Mutating a minibinder against an ArpU family phage transcriptional regulator

A tryptophan on a helix rich in arginine and lysine was the most distinctive residue of this site on the target, a phage transcriptional regulator of the ArpU family. The site also took in the target's largely hydrophobic N-terminal tail. All structures and binding effects described here were computed, and none was measured in an experiment.

Target sequence: MIFELPELDQKKTKEKVLDMLEKYRIYKYLTFEEREASITAGYNERFHGPTNETSDQTAQIALHNVEEQEKRKAFCDKVERAVKRLPPLERFLIEERYMSDNSDYITDHNIYAFKFQPPISANTYTRIRWKAFYKLALNLNIAVTKDS

Starting binder, 74 residues: QSAEAIMEELIRYLILFFSIDDVLRIFNRAFGGISEELVALIVQLYAELDEQLDEQGDQDEDDDEEEEEEEEEQ

Folding the sequences together gives this model.
């Protein structure tokens, strides 16, 4: 019996992983903002007095907001766990290039020429990145397989 | 389907999702110890996975066309 490595559509899978990493950055930022907003909302509820004047609608909105915050946090935690399971060079690449505050402003060249110690070639960088994307796509169930 | 074939298939699946240290830890917990033979198999399968993925990254089966290679000879 021979196990064959799943053959993925590289272009579509790369696109899915890039979209996921962008979503991660957005959700990570929103999770921070929601934490700050939740603290402020708690003080506002206290200053408005007892909840008897808040309608059942206000309570339902608060429950919905908590549920959405938990979903976004769960997504970010899931992505972070998957990345932490990657081999060291793959993890470093993904974290530095796609999961940092600077991700939208940094280039691949900046990573492979200046962040990697020692520096690596563009070809080596591309191979490390594909290995990371492959594993992340499978781990997060966003891989696109080639059609037979 | 032998138990050895099933074990190998399980390892090939697990190494897609877990580091080698984690896989070794999983099997050590499951069996209360891990043989040198099993460690060697796990290491071998990790090396095979890494080589197969490198081959995929090099071949670029998409619209890359035969672009100029920036071959850095070894």
């Amino acid at each position: 019996m021979i196990f064959e490595l799943p053959e993925l559509d590289q272009k579509k899978t790369k696109e899915k992983v890039l979209d996921m990493l962008e979503k991660y950055r957005i959700y990570k930022y929103l999770t921070f903002e929601e934490r700050e907003a939740s603290i402020t909302a708690g003080y506002n509820e206290r200053f408005h007095g007892p909840t008897n004047e808040t309608s059942d609608q206000t309570a339902q909105i608060a429950l919905h907001n908590v549920e959405e915050q938990e979903k976004r946090k769960a997504f970010c935690d899931k992505v972070e766990r998957a990345v932490k399971r990657l081999p060291p060079l793959e993890r470093f690449l993904i974290e530095e290039r796609y999961m940092s505050d600077n991700s939208d402003y940094i280039t691949d060249h900046n990573i492979y020429a200046f962040k990697f110690q020692p520096p690596i070639s563009a070809n080596t960088y591309t191979r490390i990145r594909w290995k990371a994307f492959y594993k992340l796509a499978l781990n997060l169930n966003i891989a696109v397989t080639k059609d037979s | 389907q032998s138990a050895e074939a099933i074990m190998e298939e399980l390892i090939r699946y697990l190494i897609l999702f877990f580091s080698i240290d984690d896989v070794l830890r999983i099997f050590n917990r499951a069996f209360g110890g891990i043989s040198e033979e099993l460690v060697a198999l796990i290491v071998q399968l990790y090396a095979e996975l890494d080589e197969q993925l490198d081959e995929q990254g090099d071949q670029d089966e998409d619209d890359d066309e035969e672009e100029e290679e920036e071959e850095e000879e070894q």

In the starting model, the binder's first helix lay against target Phe3, Leu138 and Asn139, and the loop after it reached target Arg85. The third helix met target Leu5, Trp130, Lys131 and Tyr134, then led into an acidic loop near further basic target residues. Each mutant was made from the working design, meaning the best design up to that point, and compared with it.

1. Val43Arg changed a residue of binder helix 3 that had no lasting contact with the target. The predicted effect was neutral, and the starting sequence remained the working design. Arginine found no regular partner either, which probably explains why so different a side chain mattered so little.

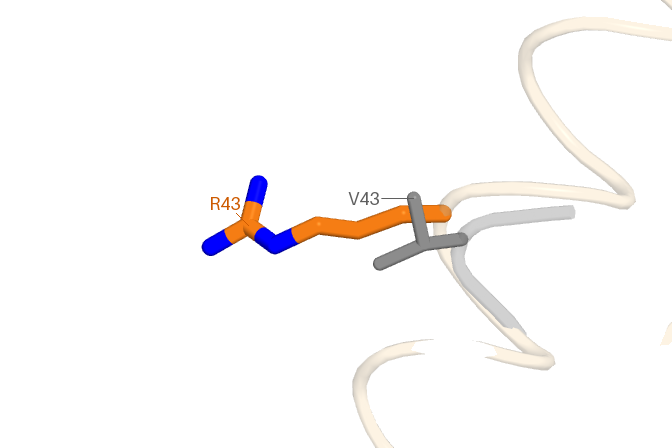
Val43Arg, with the old side chain in gray and the new in orange; target residues, blue in other close-ups, are too distant to appear. Dashes in these pictures mark polar contacts in a single prediction; the text follows the consensus of the predictions, so the two can differ.

2. Leu16Arg, Phe17Leu and Asp54Gln were made together. Binder Leu16 and Phe17 had rested on target Leu138, with Phe17 also meeting Asn139, while binder Asp54 lay against target Arg127 and formed a salt bridge with Lys131. This was a far poorer predicted binder and was discarded. It could not be placed reliably on the target. A charge in a hydrophobic patch, a lost ring and a lost salt bridge were all plausible causes, but they could not be separated.

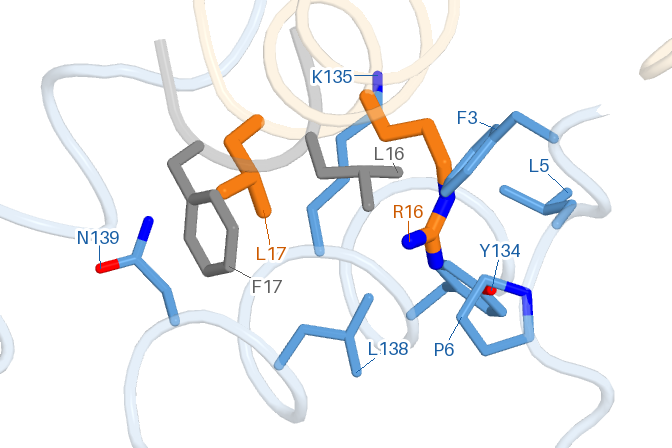
Leu16Arg and Phe17Leu, overlaid on the working design's pose near target Leu5, Tyr134, Leu138 and Asn139.

3. This mutant combined Phe17Tyr, Gly57Phe and Glu67Ala. Binder Phe17 had sat against target Leu138 and Asn139, Gly57 in the loop after helix 3 only grazed target Trp130, and Glu67 in helix 4 had no steady partner. The mutant was superior by the score and became the working design. The new Phe57 packed against target Gln10, Thr126, Arg127 and Trp130, although binder Gln56 lost its hydrogen bonds to Gln10 and Trp130. Binder Tyr17 kept the old packing, and Ala67 stayed out of contact. Filling the space beside the tryptophan seemed the likeliest benefit, but Gly57Phe was not tested alone.

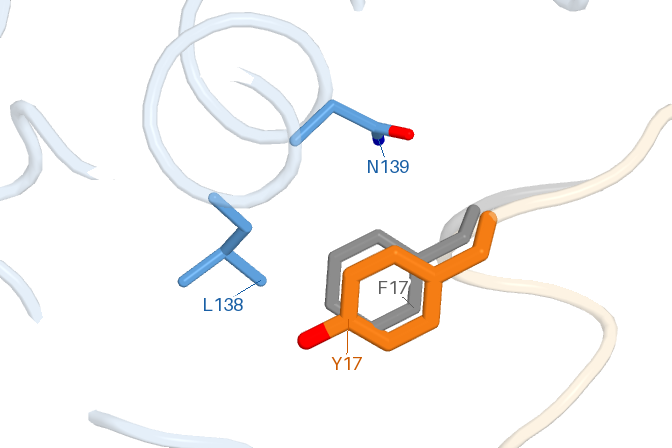
Phe17Tyr beside target Leu138 and Asn139.

4. Next came Glu9Gln, Asp50Asn and Glu69Asp. Binder Glu9, in helix 1, had touched target Ile2 and Phe3 and hydrogen-bonded to the Phe3 backbone. Binder Asp50 paired with target Lys131 but sat near the like-charged Glu90, and binder Glu69 had no steady contact. The score was essentially unchanged, so none was kept. Gln9 retained the backbone bond, while Asn50 only brushed Lys131. Removing that charge may have cancelled an attraction and a repulsion together.

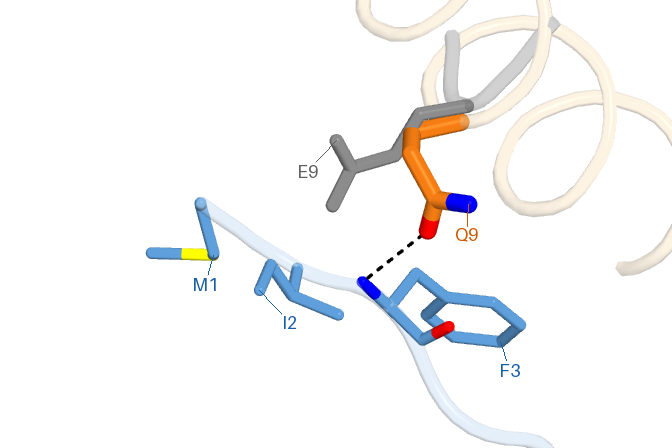
Glu9Gln beside target Met1, Ile2 and Phe3.

5. Leu53Gln was tried with Asp58Val and Glu68Ile. Binder Leu53 had packed from helix 3 against target Lys131 and Tyr134, Asp58 made a backbone hydrogen bond with target Gln10, and Glu68 had no regular partner. The predicted effect was strongly negative, and the mutant was dropped. No dependable binding arrangement emerged. Placing a polar amide where leucine met an aromatic ring may have been costly, though the other mutations could have contributed.

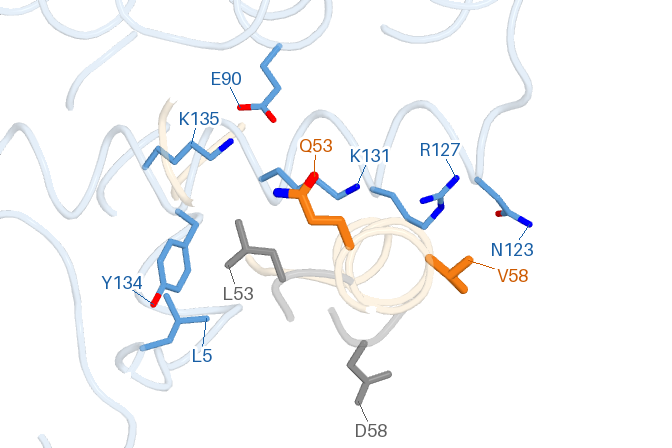
Leu53Gln and Asp58Val, overlaid on the working design's pose near target Leu5, Arg127, Lys131 and Tyr134.

6. Phe18Tyr and Ser19Asn altered the loop after binder helix 1. Phe18 had made only glancing contact with target Arg85, and Ser19 shared a backbone-to-backbone hydrogen bond with it. The pair gave a better predicted binder and was carried forward. Both new side chains lay against Arg85, and the backbone bond survived. Polar groups on a fuller packing surface may have suited this long, charged side chain, though neither mutation could be credited alone.

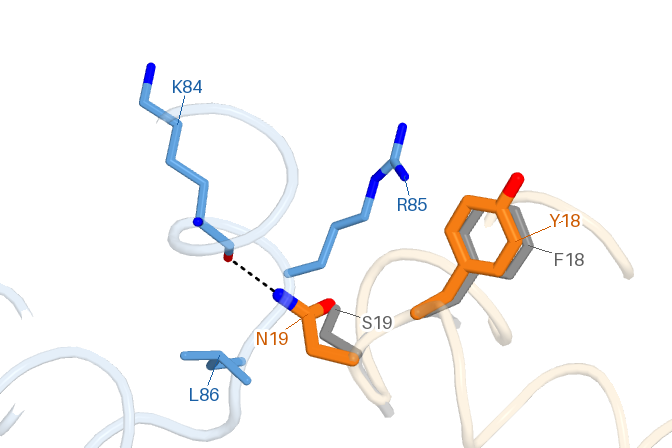
Phe18Tyr and Ser19Asn with target Lys84, Arg85 and Leu86.

7. Asp22Met replaced a residue in binder helix 2 that scarcely reached target Arg85. Its predicted effect was positive, and it joined the working design. Methionine packed against that arginine. Aspartate might look like the natural partner, but a longer, flexible side chain probably made better use of the arginine's hydrocarbon stem.

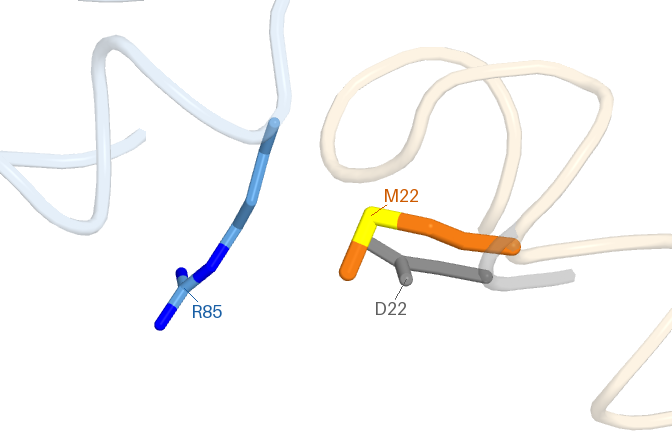
Asp22Met next to target Arg85.

8. Gln52Met changed a residue of binder helix 3 that lay against target Leu5. The mutant was about equal by the score, so glutamine stayed. Methionine touched the same leucine and gained no new partner, suggesting that extra hydrophobicity had little to offer here.

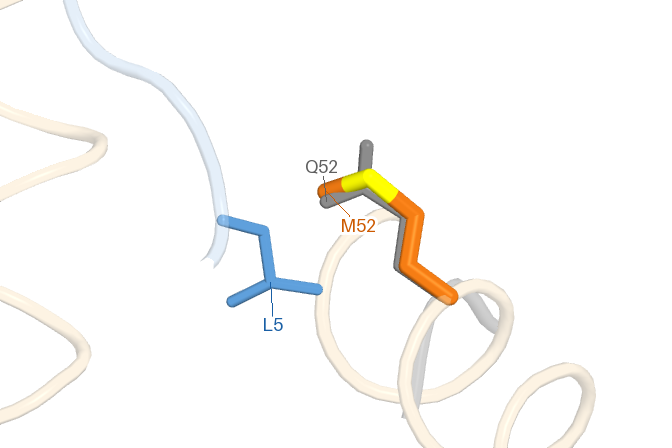
Gln52Met next to target Leu5.

9. Asp54Leu, Asp58Tyr and Asp62Ala replaced acids in binder helix 3 and the following loop. Asp54 had formed salt bridges with target Arg127 and Lys131, Asp58 a backbone hydrogen bond with target Gln10, and Asp62 salt bridges with target Lys14 and Arg129. The result was a poorer predicted binder, which was not kept. Leu54 and Tyr58 both packed against target Arg127, and Tyr58 also hydrogen-bonded to it, but Ala62 had no steady contact. The new interactions apparently did not repay the lost charge pairing on this basic surface.

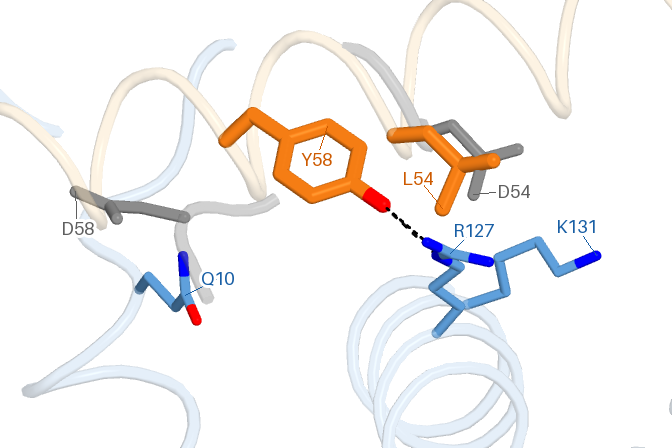
Asp54Leu and Asp58Tyr with target Gln10, Arg127 and Lys131.

10. Leu49Val and Gln52Ile were combined with Asp64Pro. Binder Leu49 and Gln52 had both rested on target Leu5, and the loop residue Asp64 paired with target Lys14. The predicted effect was negative, leaving the working design as it was. Pro64 reached target Asp108, Tyr112 and Thr126, and Ile52 kept its contact, but Val49 hardly met Leu5. Farther away, binder Leu16 lost target Leu138, and binder Asn19 lost its packing on target Arg85. Looser packing and the missing salt bridge may have outweighed the gains.

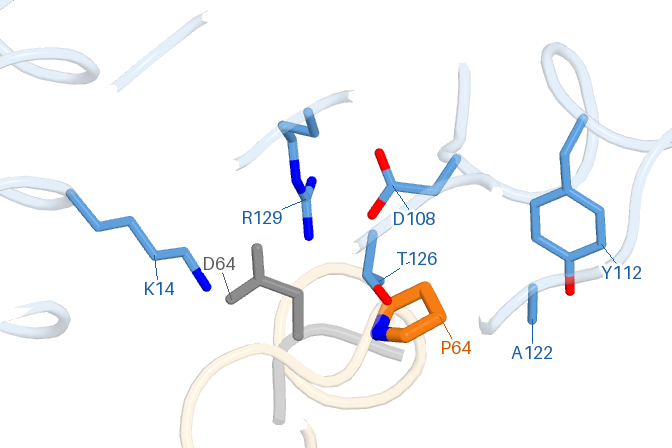
Asp64Pro among target Lys14, Asp108, Tyr112, Thr126 and Arg129.

11. Asn19Asp was paired with Phe57Tyr. Binder Asn19 had hydrogen-bonded to the backbone of target Lys84 and Arg85, while Phe57 sat among target Gln10, Thr126, Arg127 and Trp130. This mutant was far inferior by the score and was set aside. Its position on the target was too uncertain for contacts to explain why. Both mutations looked conservative, but they may have disturbed separate anchoring regions at once.

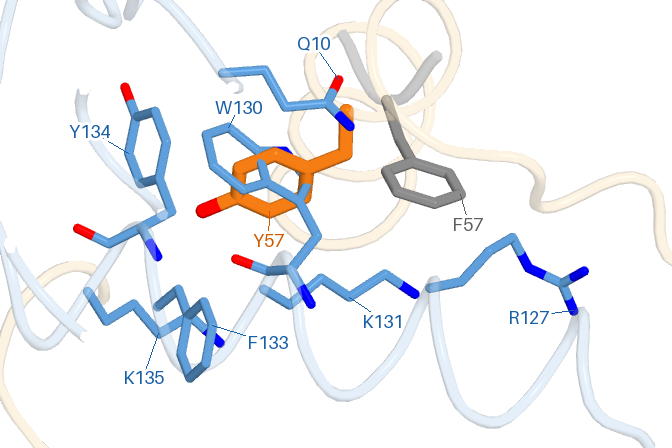
Phe57Tyr, overlaid on the working design's pose near target Gln10, Arg127, Trp130 and Tyr134.

12. Glu9Ser, Gln56Arg and Asp60Asn came together. Binder Glu9 had contacted target Ile2 and Phe3, Gln56 at the end of helix 3 touched target Glu7 and bonded to the Pro6 backbone, and binder Asp60 had no steady partner. A better predicted binder resulted, and it became the working design. Ser9 hydrogen-bonded to the backbone of target Met1 and Phe3. Arg56 did likewise with target Leu5 and Pro6 and packed against Leu5, while binder Asn60 stayed free. A fuller hold on the tail's exposed backbone was a reasonable explanation, though no mutation was isolated.

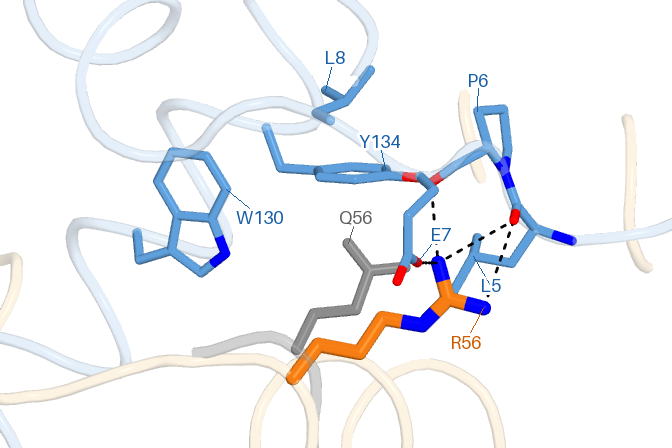
Gln56Arg with target Leu5, Pro6, Glu7, Trp130 and Tyr134.

13. Arg12Met changed a residue of binder helix 1 that lay against target Phe3. The predicted effect was negative, so arginine was retained. Methionine still met Phe3, but binder Tyr13 and Leu16 lost their packing on it, and Ser9 lost its bond to target Met1. Arginine may have helped position the tail for these neighbors.

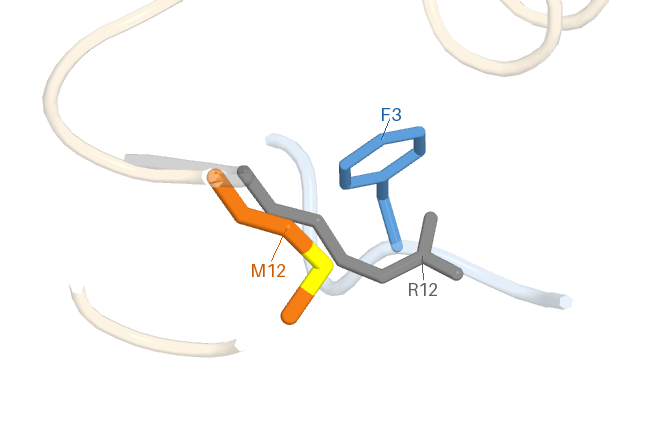
Arg12Met beside target Phe3.

14. This mutant carried Arg12Met, Arg56Gln and Phe57Tyr. Binder Arg12 had touched target Phe3, Arg56 held the backbone of target Leu5 and Pro6, and Phe57 filled the space by target Trp130. It was a much poorer predicted binder and was rejected. The binder shifted on the target. Met12 touched target Met1 and Phe3, Gln56 kept the bond to target Pro6 but not to Leu5, and Tyr57 bonded to target Asn123 and Thr126 while leaving Gln10. Disturbances at the tail and the tryptophan probably added up.

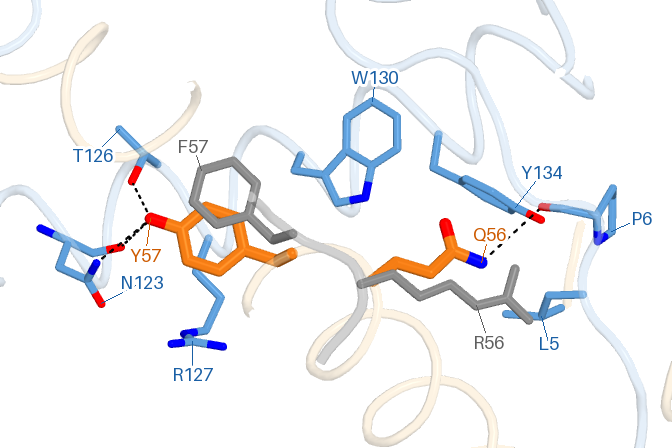
Arg56Gln and Phe57Tyr with target Leu5, Pro6, Asn123, Thr126 and Trp130.

15. Phe57Tyr was then made alone, adding a hydroxyl to the binder ring that had touched target Gln10, Thr126, Arg127 and Trp130. The mutant proved inferior by the score and was not adopted. Tyrosine hydrogen-bonded to Thr126 but no longer packed on Gln10. Binder Asp58 traded target Gln10 for a salt bridge with Arg127, binder Gln59 lost its bond to target Thr126, and binder Asp62 lost its salt bridge with target Lys14. Accommodating the hydroxyl seemed to cost the loop more than it gained.

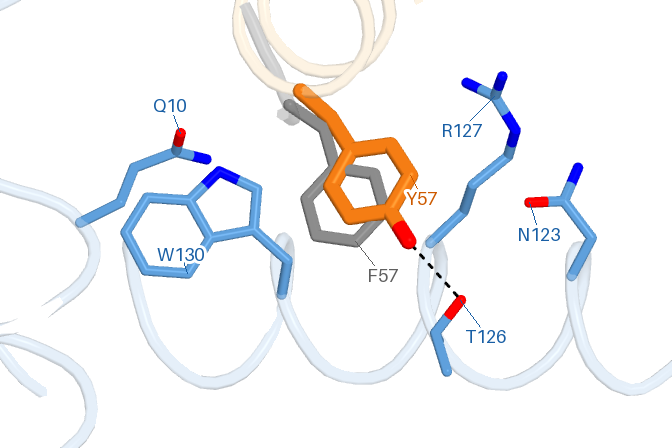
Phe57Tyr among target Gln10, Asn123, Thr126, Arg127 and Trp130.

16. Phe57Tyr, at the same site by target Trp130, was also combined with Glu68Asp, at a binder helix 4 position without steady contact. The predicted effect was negative, and neither mutation was kept. The binder shifted, Tyr57 again bonded to target Thr126, and the same loop interactions disappeared. Since Asp68 stayed out of contact, the tyrosine was the likely cause.

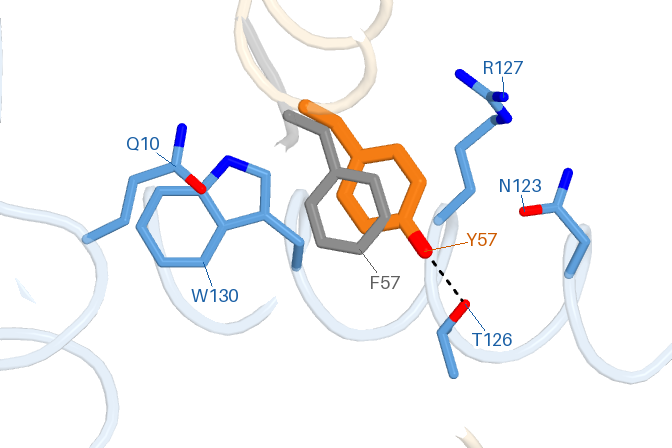
Phe57Tyr in the double mutant, with target Gln10, Asn123, Thr126, Arg127 and Trp130.

17. Gln1Arg, Leu53Val and Glu61Ile were made together. Binder Gln1 had brushed target Met1, Leu53 packed against target Lys131 and Tyr134, and Glu61 touched target Gln10. By the score the mutant was far inferior, and it was dropped. Val53 kept Lys131 but lost Tyr134, and binder Leu16 lost target Leu5. Binder Arg1 had no steady partner, while Ile61 met target Gln10 and Lys11. Together with mutant 5, this suggested that position 53 needed both reach and hydrophobicity, although it was never mutated alone.

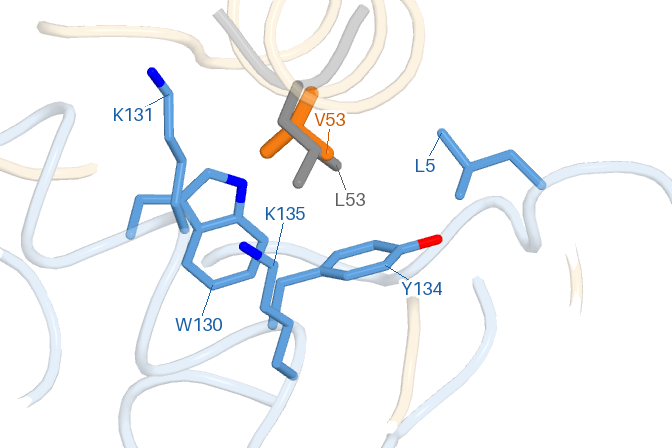
Leu53Val with target Leu5, Trp130, Lys131, Tyr134 and Lys135.

The best design overall was mutant 12, a far better predicted binder than the start, with a confidently modelled interface. It carried Glu9Ser, Phe17Tyr, Phe18Tyr, Ser19Asn, Asp22Met, Gln56Arg, Gly57Phe, Asp60Asn and Glu67Ala.

Final sequence: QSAEAIMESLIRYLILYYNIDMVLRIFNRAFGGISEELVALIVQLYAELDEQLDERFDQNEDDDEEAEEEEEEQ

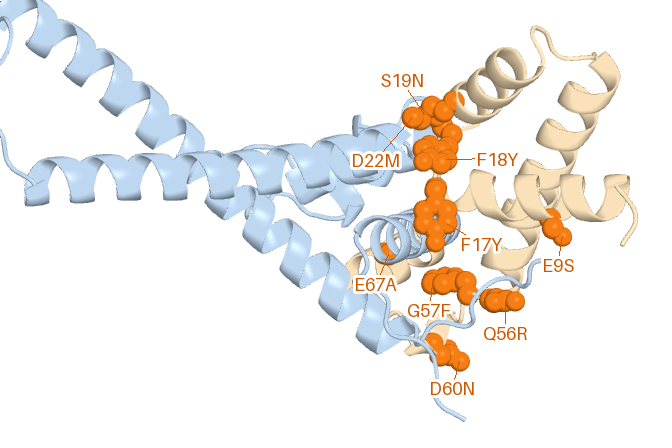
The final complex, with the target in pale blue, the binder in pale orange and side chains that differ from the start as orange spheres.

At the center of the site, the predictions favored phenylalanine at binder position 57 against target Trp130, and leucine at 53 against target Tyr134. Along the target's tail, they favored backbone hydrogen bonds from binder Ser9 and Arg56, with Arg12 on target Phe3 and Leu49 on target Leu5. Binder Leu16 and an aromatic residue at 17 covered target Leu138, while binder Tyr18, Asn19 and Met22 packed around target Arg85. Acids at binder positions 54 and 62 matched the target's lysines and arginines.

The clearest things to avoid were tyrosine at 57 and methionine at 12, each of which had a negative predicted effect alone. Less certainly, because the evidence came from combined mutations, the predictions disfavored a shorter or polar residue at 53, a shorter one at 49, arginine at 16, aspartate at 19, and removal of the acids at 54, 62 and 64.